# Mutations in a minibinder against protocatechuate 3,4-dioxygenase

The binder covers a surface of the Nocardia protocatechuate 3,4-dioxygenase alpha subunit formed largely by strands and loops, where aromatic and aliphatic patches lie among charged residues.

Target sequence: MTEHLLSTPSQTVGPYLHIGLTWPDGAFAAPVGTEDAVWIRGEVFDGAGEPITDALVETWQVDHTARAELDRARSARMGFGRSDTRDGEYAIHTVVPPRVPARGAAMQAPHLNVSVFARGLLHRVVTRIYFPEFGAANAADPVLNSIEPARRERLLARRVDDGYVFDIRLQGELETVFFDV

The 70-residue binder meets this surface with four strands and a C-terminal loop.

Starting sequence: QQINIYIHKDEDGNIIIIIIIFYDYYDDDDLYYYRREIFIRIDKDTGEIIQRFDISLKINYNNLKVRKRR

Co-folded model of the target and the binder:
């Protein structure tokens, strides 16, 4: 895994939004008009509980059509979305993905992989969003089971009318669970 | 593999090119995710590259480890 320090004419704090990493339609991991599409929204909070308005949130997920194709070294299309918090919250348009195999006979629950950039390119954090409707699948998910029971619920999004809310807390007592990558 | 190319302009009118290459693959019995992102900013007046980065992310889906709390 490799990150490179960005070389720029000027060094600024919180540079992601100023360097143009977002583009029109970048938030659409699933296109407009996709059947059963939902919005995933949330705020990113610092350790003091204050919203961060220059964070970059990325999601990716297995394509709902093709997990089994991966065992033949063929690429399946992956959903990818990128959204910043400039307007107060990030927003990703996507679909709830299918389950993904794990080792052995185990299955992962439906989930999104999430990357958050805040304050420079050197400090990416990675988390996951799980969905509350899949209680049995979530209870059997090997990744969730590797987390202290008291912290597992921090990876569950909250259902709302047109999708889900998933707030991300970078530090503090209620810090989101992040993974080493 | 999937390659996404985005071309847009920053607030000053400079050209930004973003190339994202990503795919899942097996190595042994593990499933991996790989992504490489190349970002290029080109000065609108001179045509010179004034900013560039090339970063990658590799994740083993079968061996995700919880990061220690800080």
């Amino acid at each position: 895994m490799t990150e490179h320090l960005l070389s720029t004419p000027s060094q600024t704090v919180g540079p992601y939004l100023h360097i143009g990493l977002t583009w029109p339609d970048g938030a659409f991991a699933a296109p407009v008009g996709t059947e059963d599409a939902v919005w995933i929204r949330g705020e990113v909070f610092d350790g003091a509980g204050e919203p961060i308005t220059d964070a970059l949130v990325e999601t990716w997920q297995v394509d709902h059509t093709a997990r089994a194709e991966l065992d033949r070294a063929r690429s399946a299309r992956m959903g990818f979305g990128r959204s910043d918090t400039r307007d107060g919250e990030y927003a990703i348009h996507t679909v709830v993905p299918p389950r993904v195999p794990a080792r052995g006979a185990a299955m992962q629950a439906p989930h999104l992989n999430v990357s958050v950039f805040a304050r420079g390119l050197l400090h990416r954090v990675v988390t996951r969003i799980y969905f509350p409707e899949f209680g049995a699948a979530n209870a059997a998910d090997p990744v969730l089971n590797s987390i202290e029971p008291a912290r597992r619920e921090r990876l569950l999004a909250r259902r709302v009318d047109d999708g889900y809310v998933f707030d991300i807390r970078l530090q503090g007592e209620l810090e989101t669970v992040f993974f080493d990558v | 593999q999937q390659i996404n190319i985005y071309i847009h302009k920053d607030e000053d009118g400079n050209i930004i090119i973003i190339i994202i290459i990503f795919y899942d693959y097996y190595d042994d019995d593990d499933l991996y995710y790989y992504r490489r992102e190349i970002f290029i900013r080109i000065d609108k007046d001179t045509g010179e590259i004034i900013q560039r980065f090339d970063i990658s992310l590799k994740i083993n889906y079968n061996n995700l480890k919880v990061r220690k709390r800080r």

All structures and outcomes here come from computational prediction, with no experimental measurement. Each variant mutates the template, meaning the best binder so far.

## 1. Histidine 8 to isoleucine

In strand 1, binder His8 hydrogen-bonds to the backbone of target Gly20 and Thr22 and rests against Trp23. The variant ranks lower. Isoleucine only grazes the target and the binder shifts, probably because an aliphatic side chain cannot supply those hydrogen bonds.

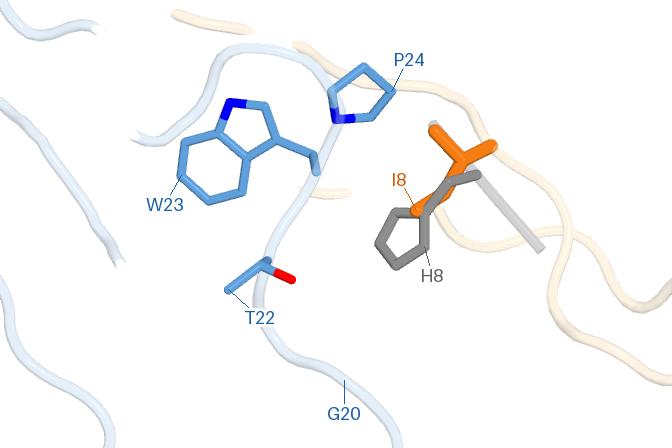
Histidine 8 (gray) to isoleucine (orange), with target Gly20, Thr22, Trp23 and Pro24 in blue. Here and below, any dashes link polar atoms that lie close in one sampled model; the discussion ignores those that don't recur across predictions.

## 2. Arginine 69 to aspartate

Near the C terminus, binder Arg69 bonds to the backbone of target Gly172 and lies near the like charges of Arg151 and Arg154. The mutation is predicted to be tolerated. Aspartate finds no lasting partner, so relief from repulsion may offset the lost contacts.

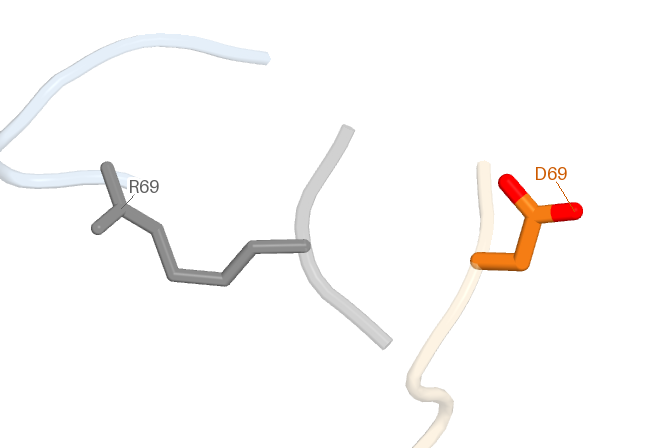
Arginine 69 to aspartate, with the old binder superimposed on the new pose.

## 3. Phenylalanine 53 to methionine

Binder Phe53, in strand 4, lies against target Leu6 and Leu21. The ranking is essentially unchanged. Methionine merely brushes target Val13, Leu17 and Leu21, suggesting that the ring is dispensable.

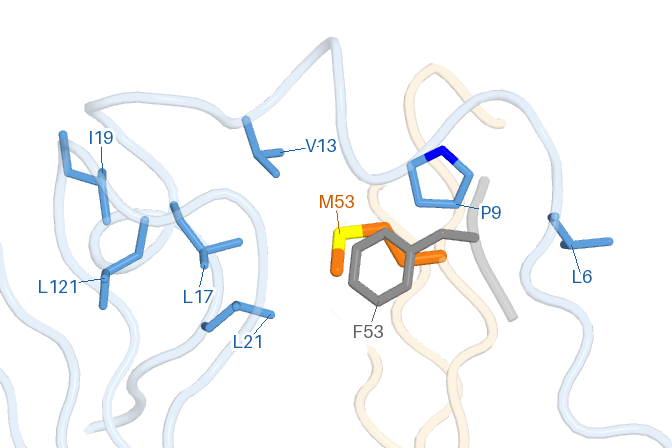
Phenylalanine 53 to methionine, with target Leu6, Val13, Leu17 and Leu21.

## 4. Glutamate 37 to arginine

In strand 3, binder Glu37 forms a salt bridge with target Arg82, close to Glu58. The modelled interaction gets much weaker. The binder can no longer be placed reliably, plausibly because two positive charges replace a complementary pair.

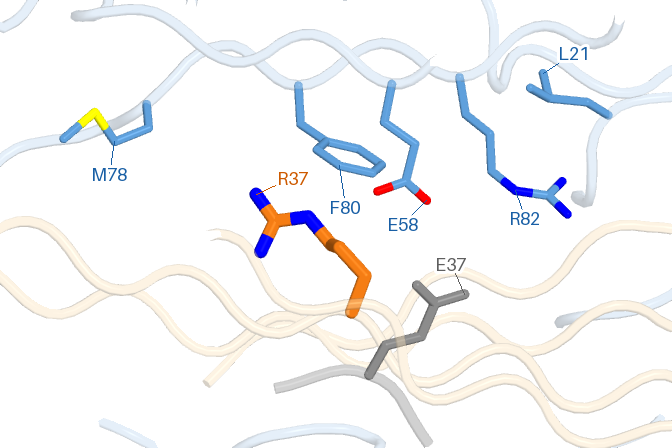
Glutamate 37 to arginine, with target Glu58, Phe80 and Arg82.

## 5. Arginine 41 to alanine

Binder Arg41, in strand 3, touches target Ile19 and hydrogen-bonds to its backbone. The variant ranks about level with the template. Alanine meets target Tyr16, and a shift brings binder His8 and Ile18 against target Ile19, perhaps compensating for the lost arginine.

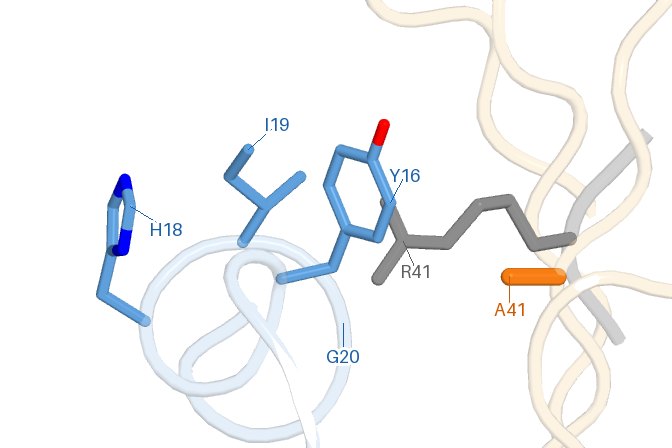
Arginine 41 to alanine, with target Tyr16 and Ile19.

## 6. Tyrosine 6 to valine

In strand 1, binder Tyr6 leans on target Trp23. The mutation is predicted to strengthen binding, and this variant becomes the template. Valine keeps the contact, while binder Tyr61 gains one with target Asn113 and binder His8 loses its bond to target Thr22. A compact, β-branched residue may suit the strand better, although the contacts alone do not explain the gain.

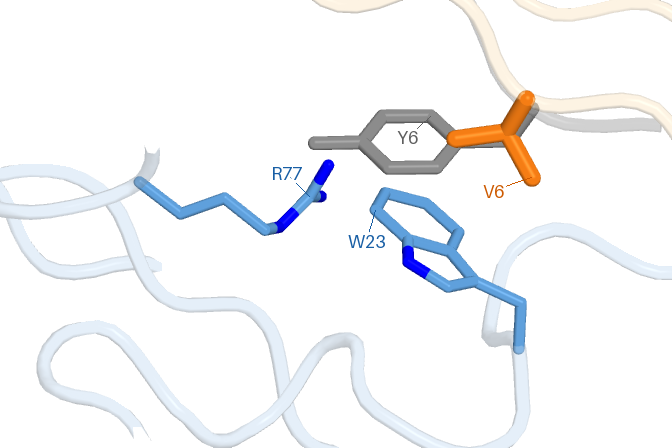
Tyrosine 6 to valine, with target Trp23 and Arg77.

## 7. Tyrosine 33 to glutamate

Binder Tyr33, in strand 3, sits against target Trp60. The change is predicted to diminish binding. Glutamate hydrogen-bonds to target Trp60 and Asn113, but the binder moves, and its Leu64 and Val66 part from target Arg128 and Phe179, respectively. The new bonds may not repay the cost of partly burying a charge.

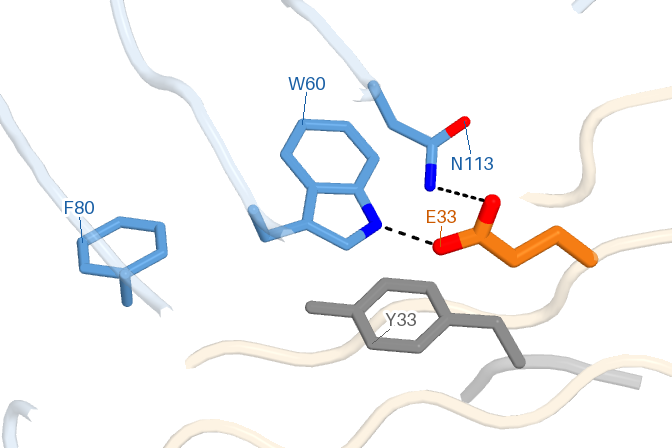
Tyrosine 33 to glutamate, with target Trp60, Phe80 and Asn113.

## 8. Tyrosine 61 to valine

In the C-terminal loop, binder Tyr61 hydrogen-bonds to target Trp60 and Asn113. Valine is predicted to be tolerated. It contacts target Gln108, while binder Tyr33 reaches target Val62, Gln108 and Asn113, possibly making up for the missing bonds.

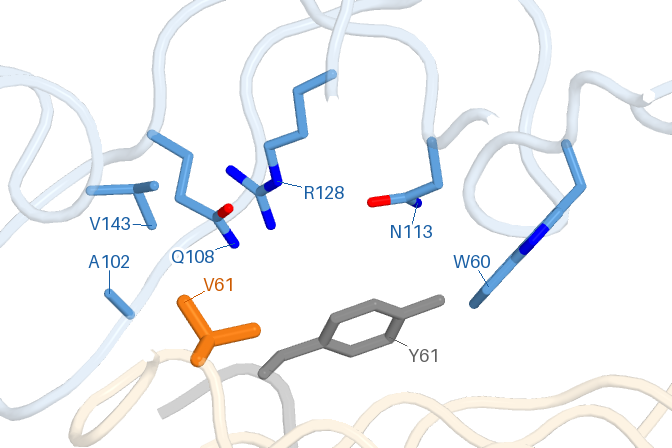
Tyrosine 61 to valine, with target Trp60, Gln108 and Asn113.

## 9. Histidine 8 to tyrosine

The template's His8 bonds to the backbone of target Gly20 and touches Trp23. The modelled interaction gets weaker. Tyrosine lies against target Trp23 and Pro24 and bonds to the Thr22 backbone instead. Since isoleucine also forfeits the Gly20 bond, histidine's particular reach appears to matter.

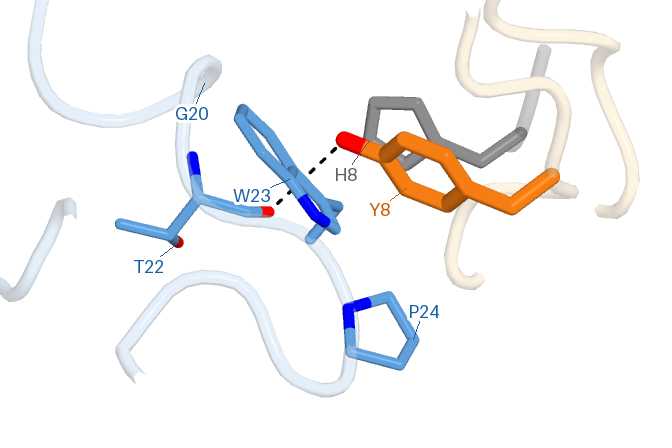
Histidine 8 to tyrosine, with target Gly20, Thr22, Trp23 and Pro24.

## 10. Lysine 58 to arginine

Binder Lys58, in strand 4, has no persistent target partner. Predicted binding stays about the same. Arginine finds none either, as might be expected of a charge-preserving swap outside the contact surface.

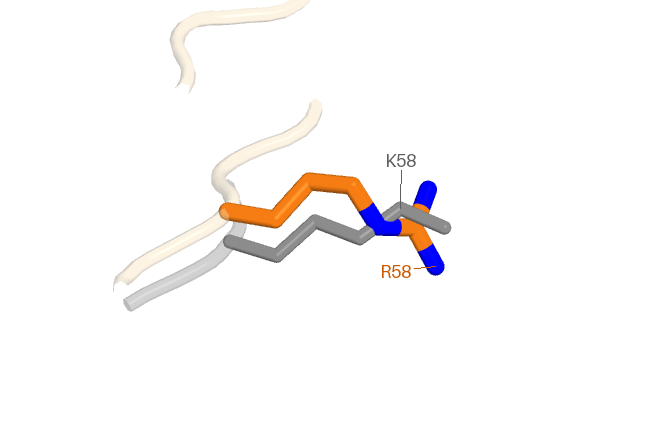
Lysine 58 to arginine, with no target residue near enough to show.

## 11. Tyrosine 33 to valine

The ring of binder Tyr33 contacts target Trp60. This variant ranks alongside the template. Valine touches target Met78, and binder Phe22 gains contacts with target Trp60 and Met78. Given the glutamate result, an uncharged, hydrophobic side chain seems more important here than a ring.

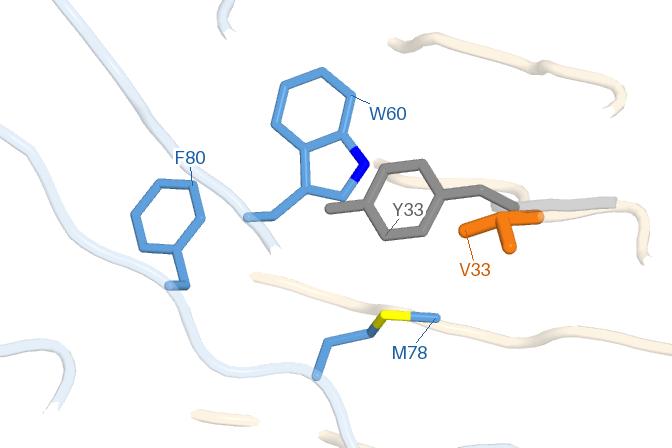
Tyrosine 33 to valine, with target Trp60, Met78 and Phe80.

## 12. Valine 66 to phenylalanine

In the C-terminal loop, binder Val66 nestles among target Ile147, Val177 and Phe179. The mutation is predicted to be damaging. Phenylalanine keeps the same partners, but binder Leu64 loses target Arg128. That loss also occurs in tolerated variants, so crowding by the larger ring is a likelier, though unproven, cause.

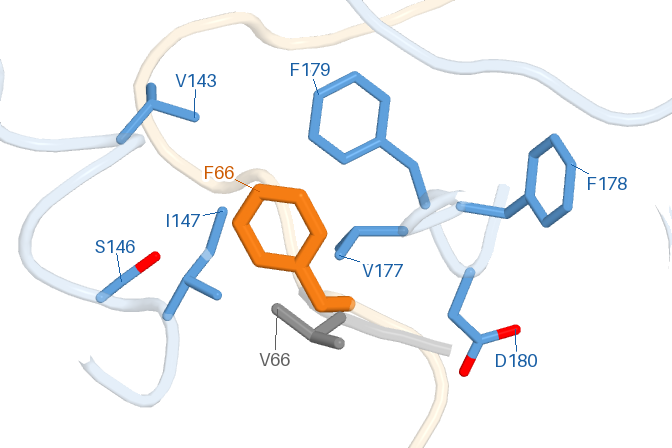
Valine 66 to phenylalanine, with target Ile147, Val177 and Phe179.

## 13. Tyrosine 61 to arginine

Binder Tyr61 makes hydrogen bonds with target Trp60 and Asn113. Arginine is predicted to weaken binding. The new residue bonds through its backbone to target Gln108 and Arg128, while binder Leu57 and Val66 lose target Val181 and Val177, respectively. A positive charge may be less welcome near target Arg128 than neutral tyrosine or valine.

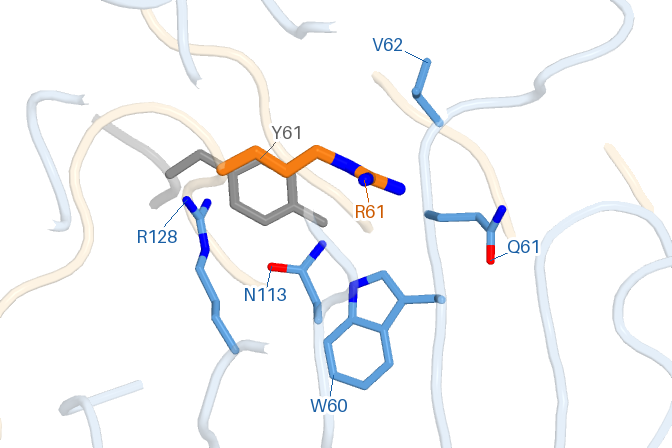
Tyrosine 61 to arginine, with target Trp60, Asn113 and Arg128.

## 14. Glutamate 37 to arginine

In the template carrying Val6, binder Glu37 still pairs with target Arg82. The variant ranks far lower. Again no reliable placement emerges, supporting the inference that repulsion from target Arg82 outweighs any attraction to nearby Glu58.

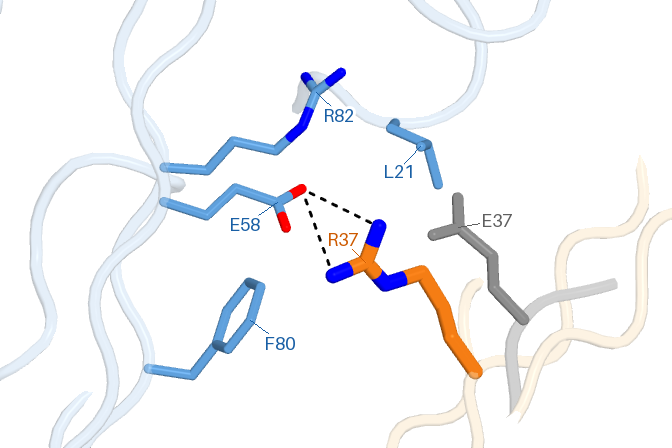
Glutamate 37 to arginine, with target Leu21, Glu58, Phe80 and Arg82.

## 15. Arginine 67 to leucine

In the C-terminal loop, binder Arg67 pairs backbone to backbone with target Phe178 and also touches Phe179 and Asp180. The modelled interaction holds steady. Leucine preserves all these contacts, suggesting that they do not depend on side-chain charge.

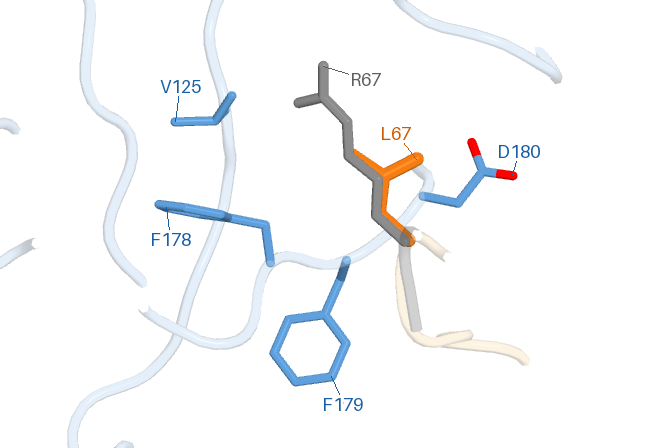
Arginine 67 to leucine, with target Phe178, Phe179 and Asp180.

## 16. Isoleucine 55 to valine

Binder Ile55, in strand 4, makes only glancing contact with target Arg124. Shortening it is predicted to be tolerated. Valine touches target Ser10, and its similar branched shape probably leaves the strand undisturbed.

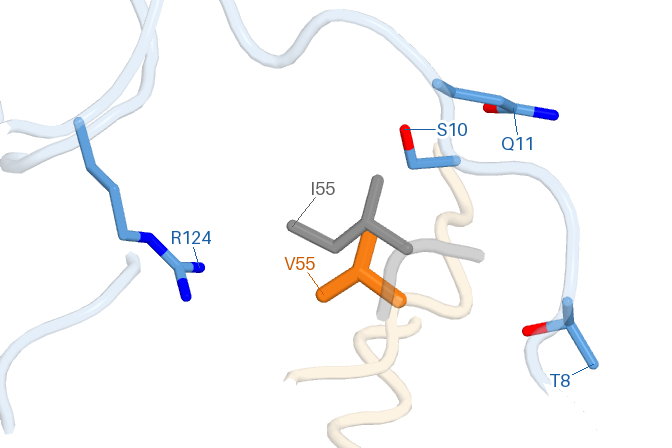
Isoleucine 55 to valine, with target Ser10 and Arg124.

## 17. Tyrosine 61 to histidine

Binder Tyr61 rests on target Asn113, bonding to it and to Trp60. The variant ranks lower. Histidine loses these bonds and only skims its neighbours. Because valine is tolerated without them, the cost may lie in a polar ring that neither bonds nor packs well.

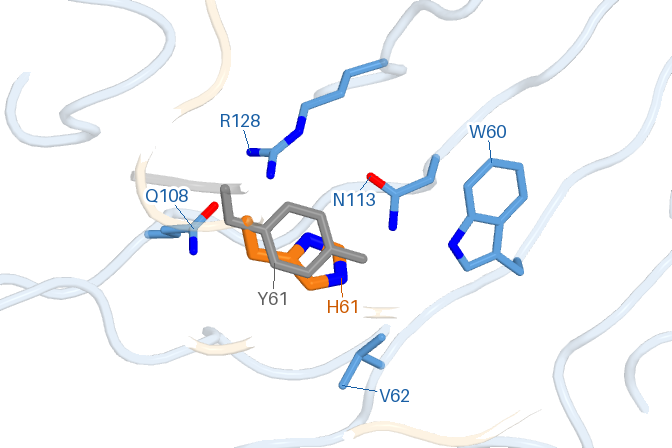
Tyrosine 61 to histidine, with target Trp60, Gln108, Asn113 and Arg128.

## 18. Isoleucine 20 to phenylalanine

In strand 2, binder Ile20 contacts target Phe80. The mutation is predicted to boost binding and is carried forward. Phenylalanine spans target Trp23, Phe80 and Arg82, and binder Ser56 gains a backbone hydrogen bond to target Arg124. The broad ring likely fills the space between the aromatic residues and the arginine more completely.

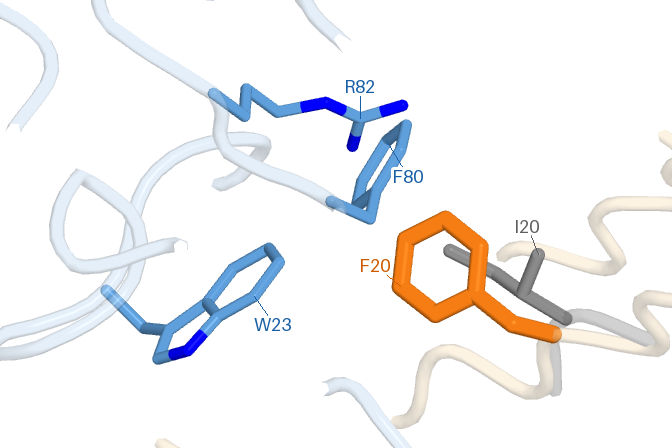
Isoleucine 20 to phenylalanine, with target Trp23, Phe80 and Arg82.

## The final design and the target's preferences

The best design combines tyrosine 6 to valine with isoleucine 20 to phenylalanine. It ranks far higher than the starting binder, and its interface is confidently predicted.

Final sequence: QQINIVIHKDEDGNIIIIIFIFYDYYDDDDLYYYRREIFIRIDKDTGEIIQRFDISLKINYNNLKVRKRR

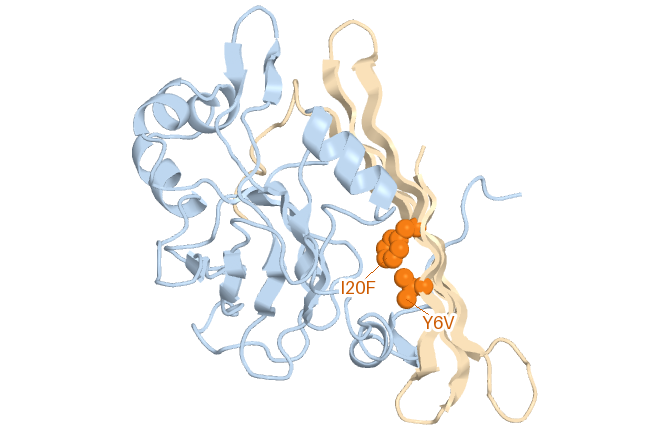
The final complex, with the target pale blue, the binder pale orange and binder Val6 and Phe20 as orange spheres.

Around target Trp23 and Phe80, the predictions favor a compact valine at binder position 6, an aromatic ring at 20 and a histidine at 8 that reaches the target Gly20 backbone. Opposite target Arg82, they strongly favor glutamate over arginine at binder position 37. Near target Trp60, binder positions 33 and 61 each accept tyrosine or valine. Binder position 66 suits a small hydrophobic residue, with the adjacent backbone paired to target Phe178 and Asp180.

Binder positions 41, 53, 55, 58, 67 and 69 tolerate the one substitution tried at each. The predictions argue above all against arginine at 37, and also against isoleucine or tyrosine at 8, glutamate at 33, arginine or histidine at 61, and phenylalanine at 66.